Design review of a nanobody against a DUF5615 family PIN-like protein

The target is a DUF5615 family PIN-like protein from an uncultured Jannaschia species, and the sequence used may be a single domain of it. The site combines helical surface with a neighbouring strand and the loop leading into it. Every structure and effect described here comes from a computed assessment of the interface, not from measurement.

Target sequence: MKLLFDQNLGHRLPLRLADLFPGSTQVRLIDLDRAPDTDIWENAAQEGFAIATRDVDLAEIATLRGAPPLVVWLRGGNSSTAAVEAALRARYVDIVAAEESGAACVEVWW

Starting nanobody: QVQLVESGGGLVQPGGSLRLSCAASGSNFRGNVMGWYRQAPGKQRELVAHITRRGTTIYADSVKGRFTISRDNAKNTVYLQMNSLKPEDTAVYYCNERTLRPFGRPGGYTVGENSWGQGTQVTVSS

A model of the two together, with the target as the first chain:
Amino acid sequence: MKLLFDQNLGHRLPLRLADLFPGSTQVRLIDLDRAPDTDIWENAAQEGFAIATRDVDLAEIATLRGAPPLVVWLRGGNSSTAAVEAALRARYVDIVAAEESGAACVEVWW
Amino acid sequence: QVQLVESGGGLVQPGGSLRLSCAASGSNFRGNVMGWYRQAPGKQRELVAHITRRGTTIYADSVKGRFTISRDNAKNTVYLQMNSLKPEDTAVYYCNERTLRPFGRPGGYTVGENSWGQGTQVTVSS
């Protein structure tokens, strides 16, 4: 499973998580950092990404439109790159289980 | 109500092998994750391995290459094949199930509660 990280998340996350989420990227690296949330959502659907975001608007789009793509909604208070990486590692199998079950959005707390 | 019953623990020499089994009953959730944790005396319970229904796995670094998790969905059973056992593998091994819990609008989920078995002792000693 590969992730598309929104612009509010560290640009090094795709590399740091390449063992669990190979092929991941960040919206800034594909020139979507200023795109509307609907364009980000549609690109993720077309390119086979799940979306990793802190943005409630992307989570809302997910529940209104359904999967795919899965939206991984990151709700922890500590948004450092290290904390986000640790949370995604700790919840890796839960995120995969959400995708397997056809979930539109999975909430991740830390 | 989920019930998890572990079996297969015991005493083994270093370098030996054991196979743990865990039968789950009463599970009725979407997207369940099954796995194994272990707890040595005086230490916190730590992850050993998880597996999804479709077979995606994760392992603790300390067991990679030596332990293999598998599941039989028809029997609701998860297995842990433990090879090349070391004294530091000595612990009570707990079966675990974790599910997705509905949250918010339809299609939204959060990580739900853990369910735990009663544990099985594994002792690796000369």

Numbering runs sequentially along each chain, with no antibody scheme. At the start, the nanobody's CDR2 lies on the target helix around V93, V96 and E100. CDR3 reaches from target D94, along the strand at C105 and E107, to E60 and T63. Each mutant is built on and compared with the reference, the best design so far, which at first is the starting nanobody.

R98G removes a CDR3 arginine that forms a salt bridge with target D94 while lying near the like charge of target R91. The mutant ranks far worse, and the nanobody can no longer be placed reliably on the target. The salt bridge probably outweighs any repulsion, though glycine may also loosen the base of the loop.

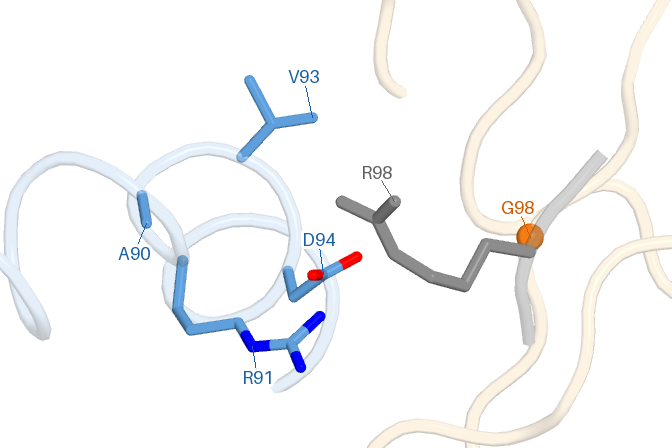
R98G is shown beside target R91 and D94, with the old side chain in gray, the new residue in orange and target residues in blue. Each close-up shows one of several predicted models, with close polar atoms joined by dashes; the text goes by what most predictions agree on, which may be fewer bonds.

T52K lengthens a CDR2 threonine that rests against target V93 and V96 and hydrogen bonds to target E100. The modelled interface deteriorates sharply, leaving no trustworthy pose. Lysine could in principle pair with the glutamate, but it is probably too long for this close-fitting spot.

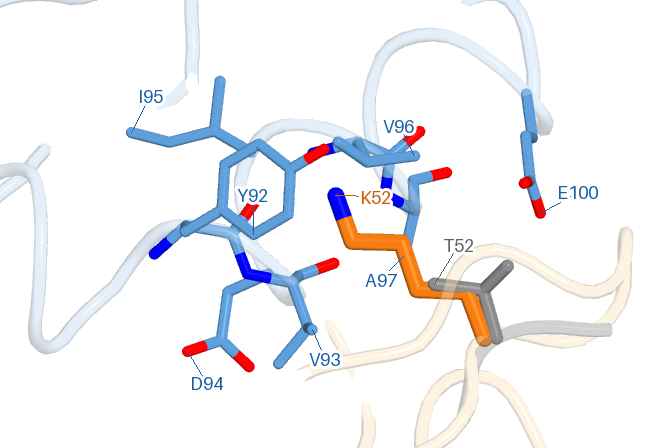
T52K is laid onto the earlier design's pose, near target V93, V96, A97 and E100.

T52G strips the same threonine of the side chain that meets those valines and the glutamate. This too is expected to reduce affinity greatly, and no clear binding arrangement emerges. Taken with the lysine result, it suggests that the position needs a compact side chain that fills the space and offers a hydrogen bond.

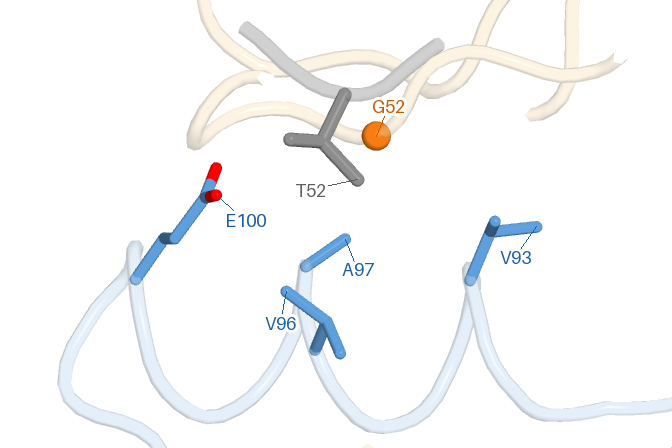
T52G is laid onto the earlier design's pose, beside target V93, V96, A97 and E100.

G55P puts proline at a CDR2 glycine with no lasting target contact. The ranking is essentially unchanged. Proline only grazes target E100, but its neighbours shift: binder T52 meets target A97, R54 pairs with target E99, and T56 hydrogen bonds to target E100. Some packing against target Y92, V93 and V96 is lost, so the changes may cancel.

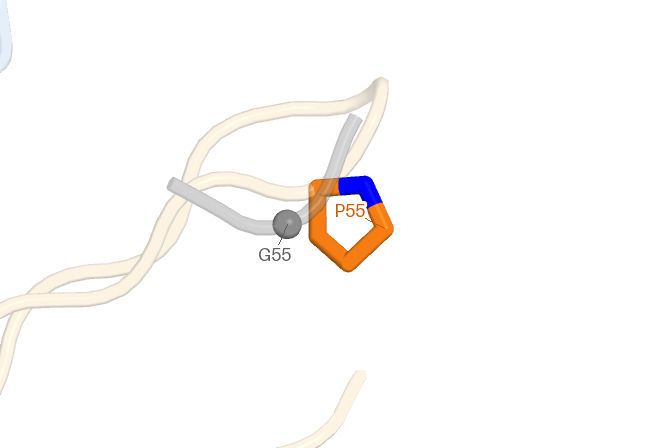
G55P is shown with no target residue close enough to draw.

T110R replaces a CDR3 threonine that lies against target E107 and hydrogen bonds to it. Predicted affinity stays about level. The arginine makes only a glancing contact with that glutamate, so placing an opposite charge nearby does not ensure a salt bridge.

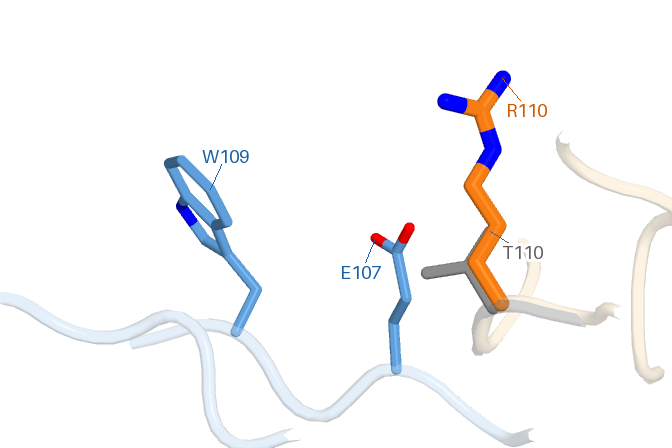
T110R is shown near target E107 and W109.

H50W enlarges a CDR2 histidine that sits against target V93. The mutation is expected to hurt badly, and the placement of the nanobody becomes uncertain. The larger ring system likely has too little room beside the helix.

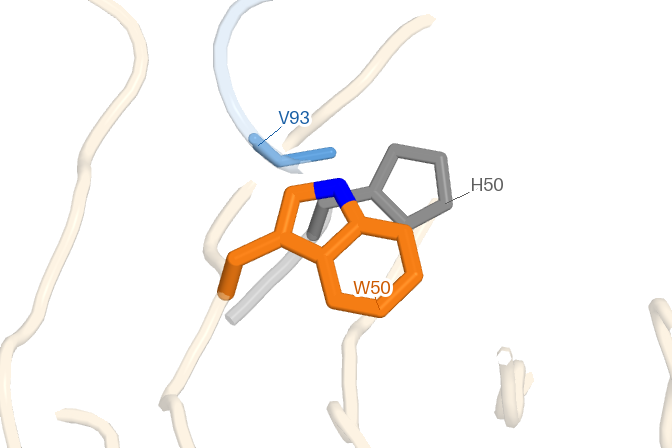
H50W is shown beside target V93.

G108R adds a long, charged side chain at a CDR3 glycine that only brushes target T63 and C105. The modelled interface improves, and this mutant becomes the reference. The arginine forms a salt bridge with target E60, hydrogen bonds to target T63 and lies against target W73, C105 and E107. It appears to use vacant space beside acidic residues, although simply replacing a flexible glycine may supply part of the benefit.

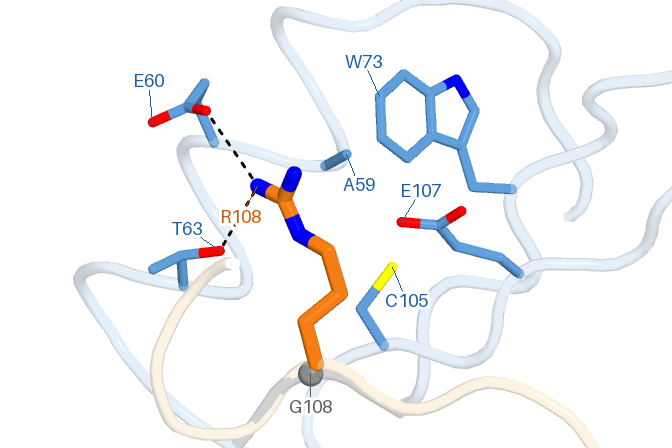
G108R is shown among target E60, T63, W73, C105 and E107.

N114D introduces a negative charge at a CDR3 asparagine that makes no persistent contact with the target. The mutant ranks about the same and is not kept. The aspartate also stays clear of the target, which probably explains the indifference.

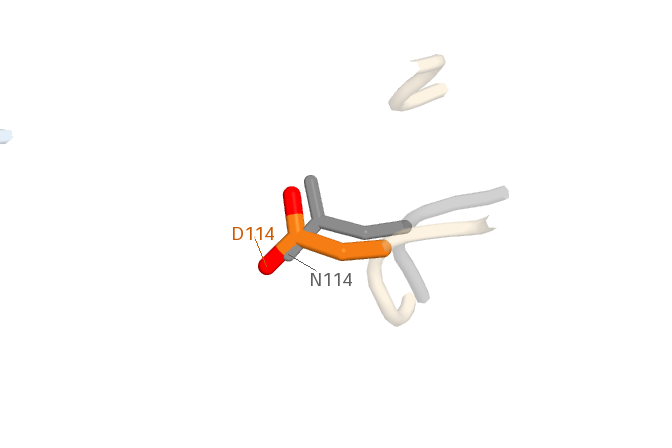
N114D is shown with no target residue within drawing range.

P106Y and R108I are made together in CDR3. The proline skims target T63, while the arginine holds its contacts around target E60 and W73. The pair ranks worse. Tyrosine still only skims T63, and isoleucine touches target T63 and C105 without the polar bonds. Binder R105 also loses its hold on target E60 and T63, though binder T110 gains a hydrogen bond to target E107. Leaving E60 unpaired is a plausible cause, but neither mutation can be blamed alone.

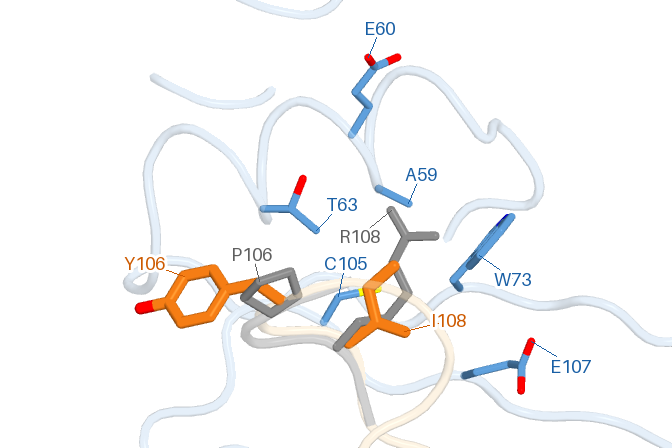
R108I and P106Y are shown with target E60, T63, W73, C105 and E107.

R108S shortens that same arginine, the partner of target E60 and T63, and comes with N114D at the non-contacting asparagine. Little change in affinity is expected, and the reference keeps R108. Serine hardly reaches target T63 and C105, but binder F103 now meets target W73, and binder T110 packs and hydrogen bonds with target E107. These gains may compensate, so the arginine's contacts do not look indispensable.

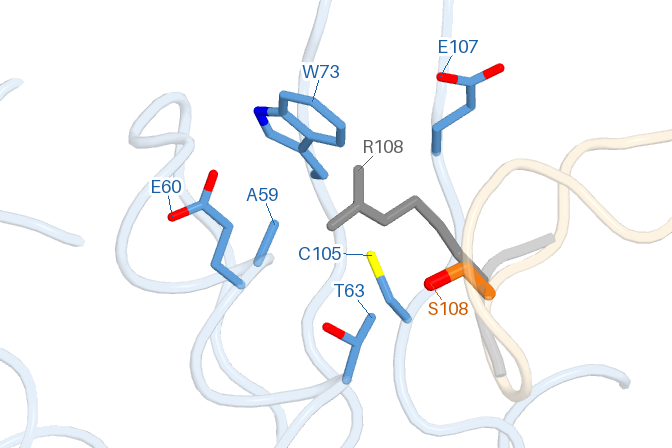
R108S is shown with target E60, T63, W73, C105 and E107.

V111I slightly extends a CDR3 valine that rests on target R91 and D94. The mutation is expected to enhance affinity and is carried forward alongside G108R. Isoleucine keeps those contacts and also reaches target V106, probably filling a small gap while retaining the branched shape of valine.

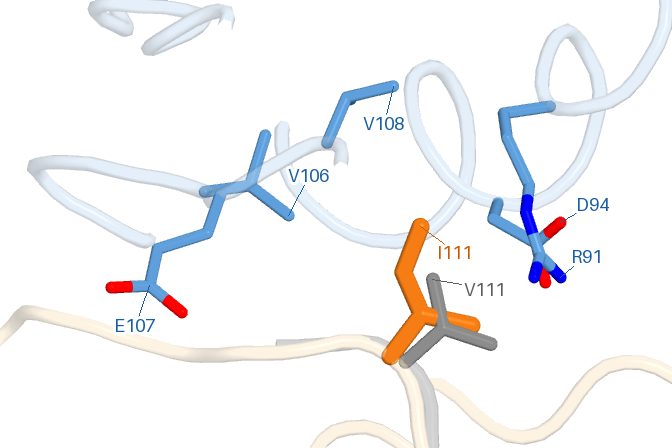
V111I is shown beside target R91, D94 and V106.

T99S and F103L together trim a CDR3 threonine with no stable target contact and a phenylalanine that leans on target E107. The mutant ranks better, and both mutations join the reference. Serine remains off the target, and leucine keeps the E107 contact. Binder R108 gains a salt bridge to that glutamate and packing against target T63, while binder T110 hydrogen bonds to the glutamate's backbone. Binder R30 loses its hydrogen bond to target S101, and I111 its contact with target V106. The loop may settle more favorably along the strand, but the share due to each mutation is unknown.

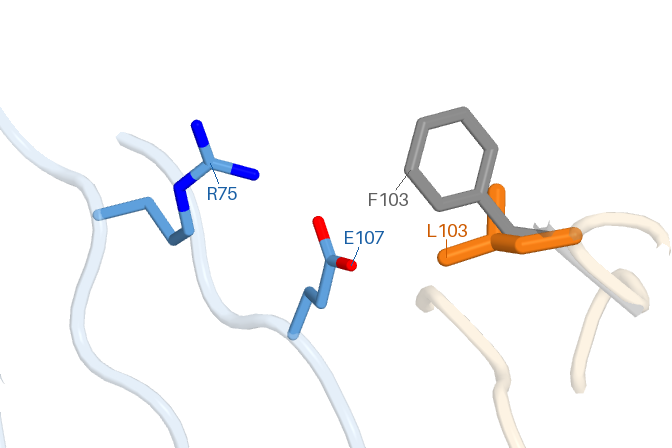
F103L is shown near target R75 and E107.

G107I places a branched side chain on a CDR3 glycine whose backbone hydrogen bonds to the backbone of target A104 and C105. The modelled interface deteriorates greatly. Those bonds persist, isoleucine adds packing against target T63 and A104, and binder N32 bonds to target S101, while binder R108 loses its packing with T63. The contacts do not explain so large a drop; the loop may need a backbone shape that glycine adopts more easily.

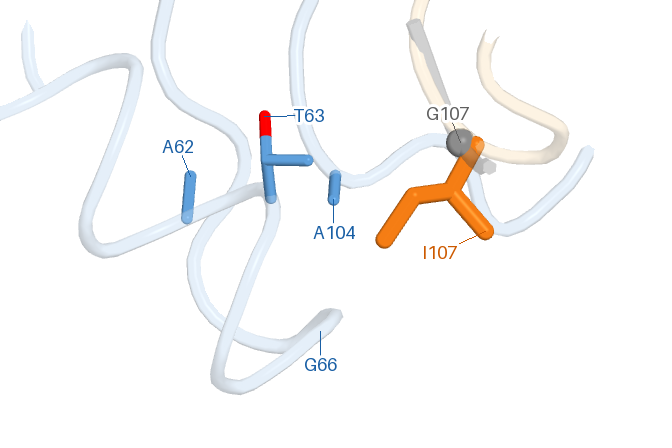
G107I is shown with target A62, T63, G66 and A104.

R98K keeps the positive charge of the arginine that presses against target D94 and forms a salt bridge with it, close to target R91. A large loss of affinity is predicted, with no dependable pose. Since both lysine and glycine fare badly, the position seems to need arginine's reach or its flat, hydrogen-bonding guanidinium group as well as its charge.

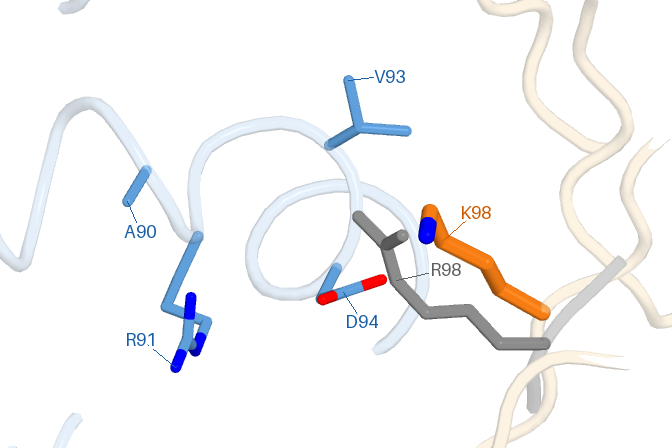
R98K is shown beside target R91 and D94.

T56F puts an aromatic ring in place of a CDR2 threonine that touches target Y92 and V96. It is expected neither to help nor to hurt. Phenylalanine meets the same residues, and binder I111 regains target V106, but binder T52 loses its packing against target V93 and V96. The extra bulk appears to redistribute contact without improving the fit.

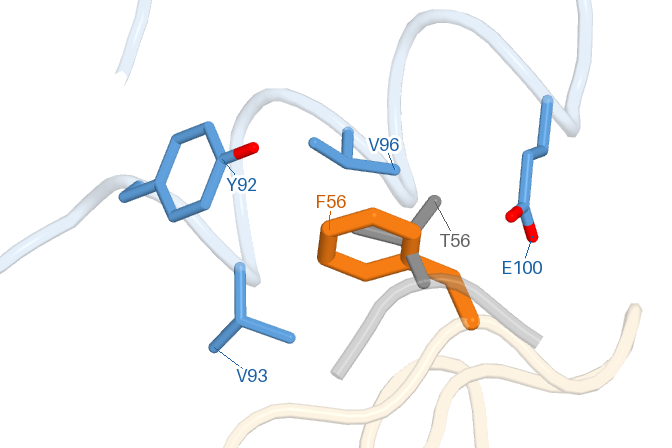
T56F is shown with target Y92, V93, V96 and E100.

R105K changes a CDR3 arginine that pairs with target E60 and lies against target T63. The mutant ranks level with the reference. Lysine preserves both interactions, although binder R108 loses its packing with T63. Unlike binder position 98, this one seems satisfied by either long, positive side chain.

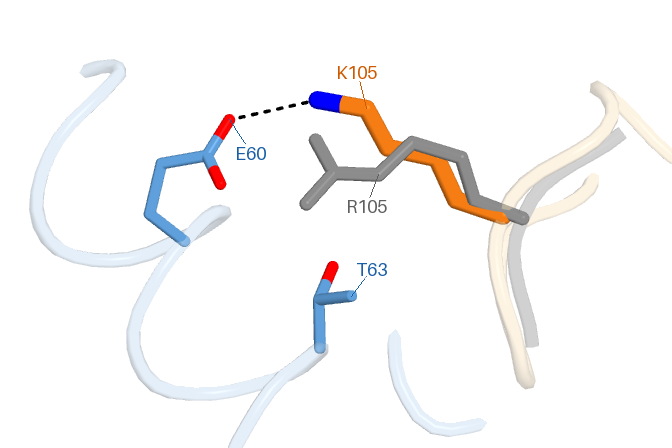
R105K is shown beside target E60 and T63.

I58P replaces a CDR2 isoleucine in contact with target V93. The modelled interface is about as good as before. Proline touches target Y92 as well as V93, while binder T52 loses its own contact with V93. A modest nonpolar surface may be all that is needed here.

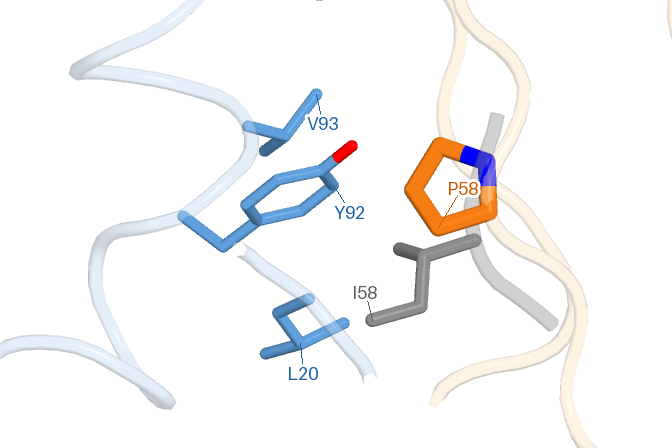
I58P is shown with target L20, Y92 and V93.

L100W and R105F bring aromatic rings into CDR3, replacing a leucine that rests on target A98 and the arginine that engages target E60 and T63. Together they rank far worse. Tryptophan spreads over target A97, A98 and S101, and phenylalanine stays on T63, but the salt bridge from position 105 is gone. Binder R108 also loses its salt bridge to E60 and its packing with T63. An unpaired target E60 is again a likely contributor, though the bulk of tryptophan cannot be ruled out.

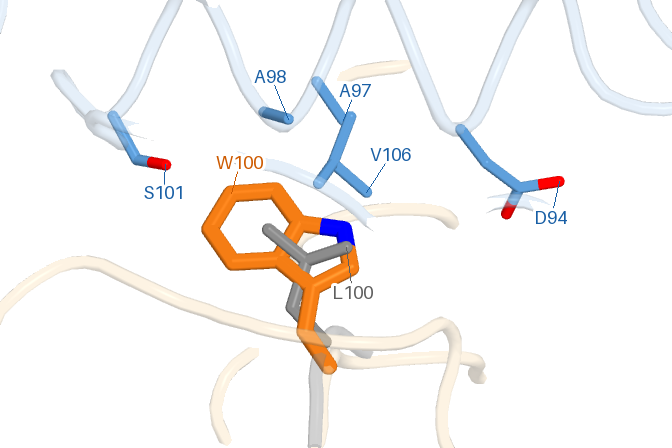
L100W is shown near target A97, A98 and S101.

Y109W enlarges a CDR3 tyrosine that covers target A103 and pairs through its backbone with target C105 and E107. The mutation is expected to reduce affinity. Tryptophan retains these contacts, binder N32 gains a hydrogen bond to target S101, and binder R108 trades packing with target T63 for packing with target E107. The contacts give no clear cause, though the larger ring may nudge the loop.

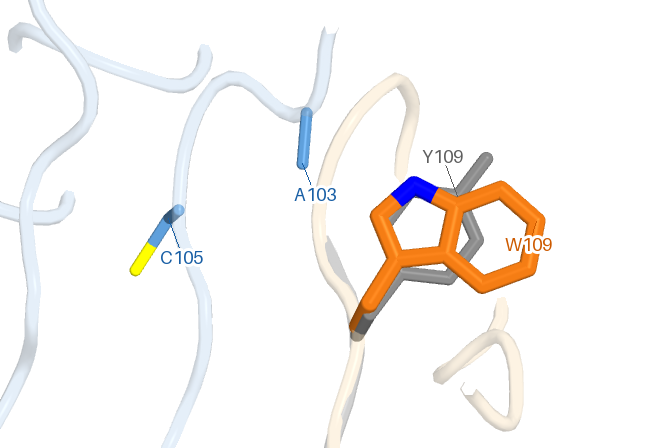
Y109W is shown beside target A103 and C105.

The best design overall carries T99S, F103L, G108R and V111I, all in CDR3. It ranks far better than the starting nanobody, and its interface is predicted with confidence.

Final nanobody: QVQLVESGGGLVQPGGSLRLSCAASGSNFRGNVMGWYRQAPGKQRELVAHITRRGTTIYADSVKGRFTISRDNAKNTVYLQMNSLKPEDTAVYYCNERSLRPLGRPGRYTIGENSWGQGTQVTVSS

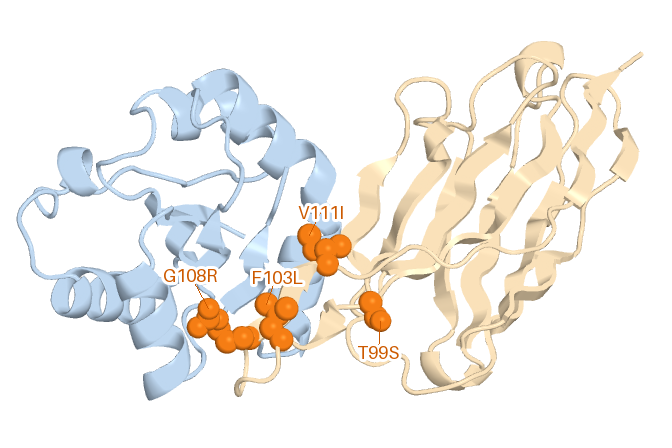
The whole final complex is shown with the target in pale blue, the nanobody in pale orange and the side chains that differ from the start as orange spheres.

Along the target helix, the predictions favor a closely fitted set of binder side chains: arginine at 98 against target D94, threonine at 52 between the target's valines and E100, and histidine at 50 over target V93. Isoleucine is preferred to valine at binder position 111, beside target R91 and D94. Along the target strand, they favor backbone pairing through binder G107 and Y109, with the smaller S99 and L103 supported as a pair. Target E60 appears to want a positive partner, which arginine or lysine at binder position 105 can supply. Arginine at 108 adds to this and is preferred to glycine, although a mutant with serine there ranks similarly.

The predictions argue against lysine or glycine at binder positions 52 and 98, tryptophan at 50 or 109, isoleucine at 107, and combinations that leave target E60 without a salt bridge. Binder positions 55, 56, 58, 110 and 114 accept the substitutions tried without gain. Added bulk alone is a poor guide on this target, where the favored designs keep the close fit on the helix, the backbone pairing along the strand and partners for the acidic residues.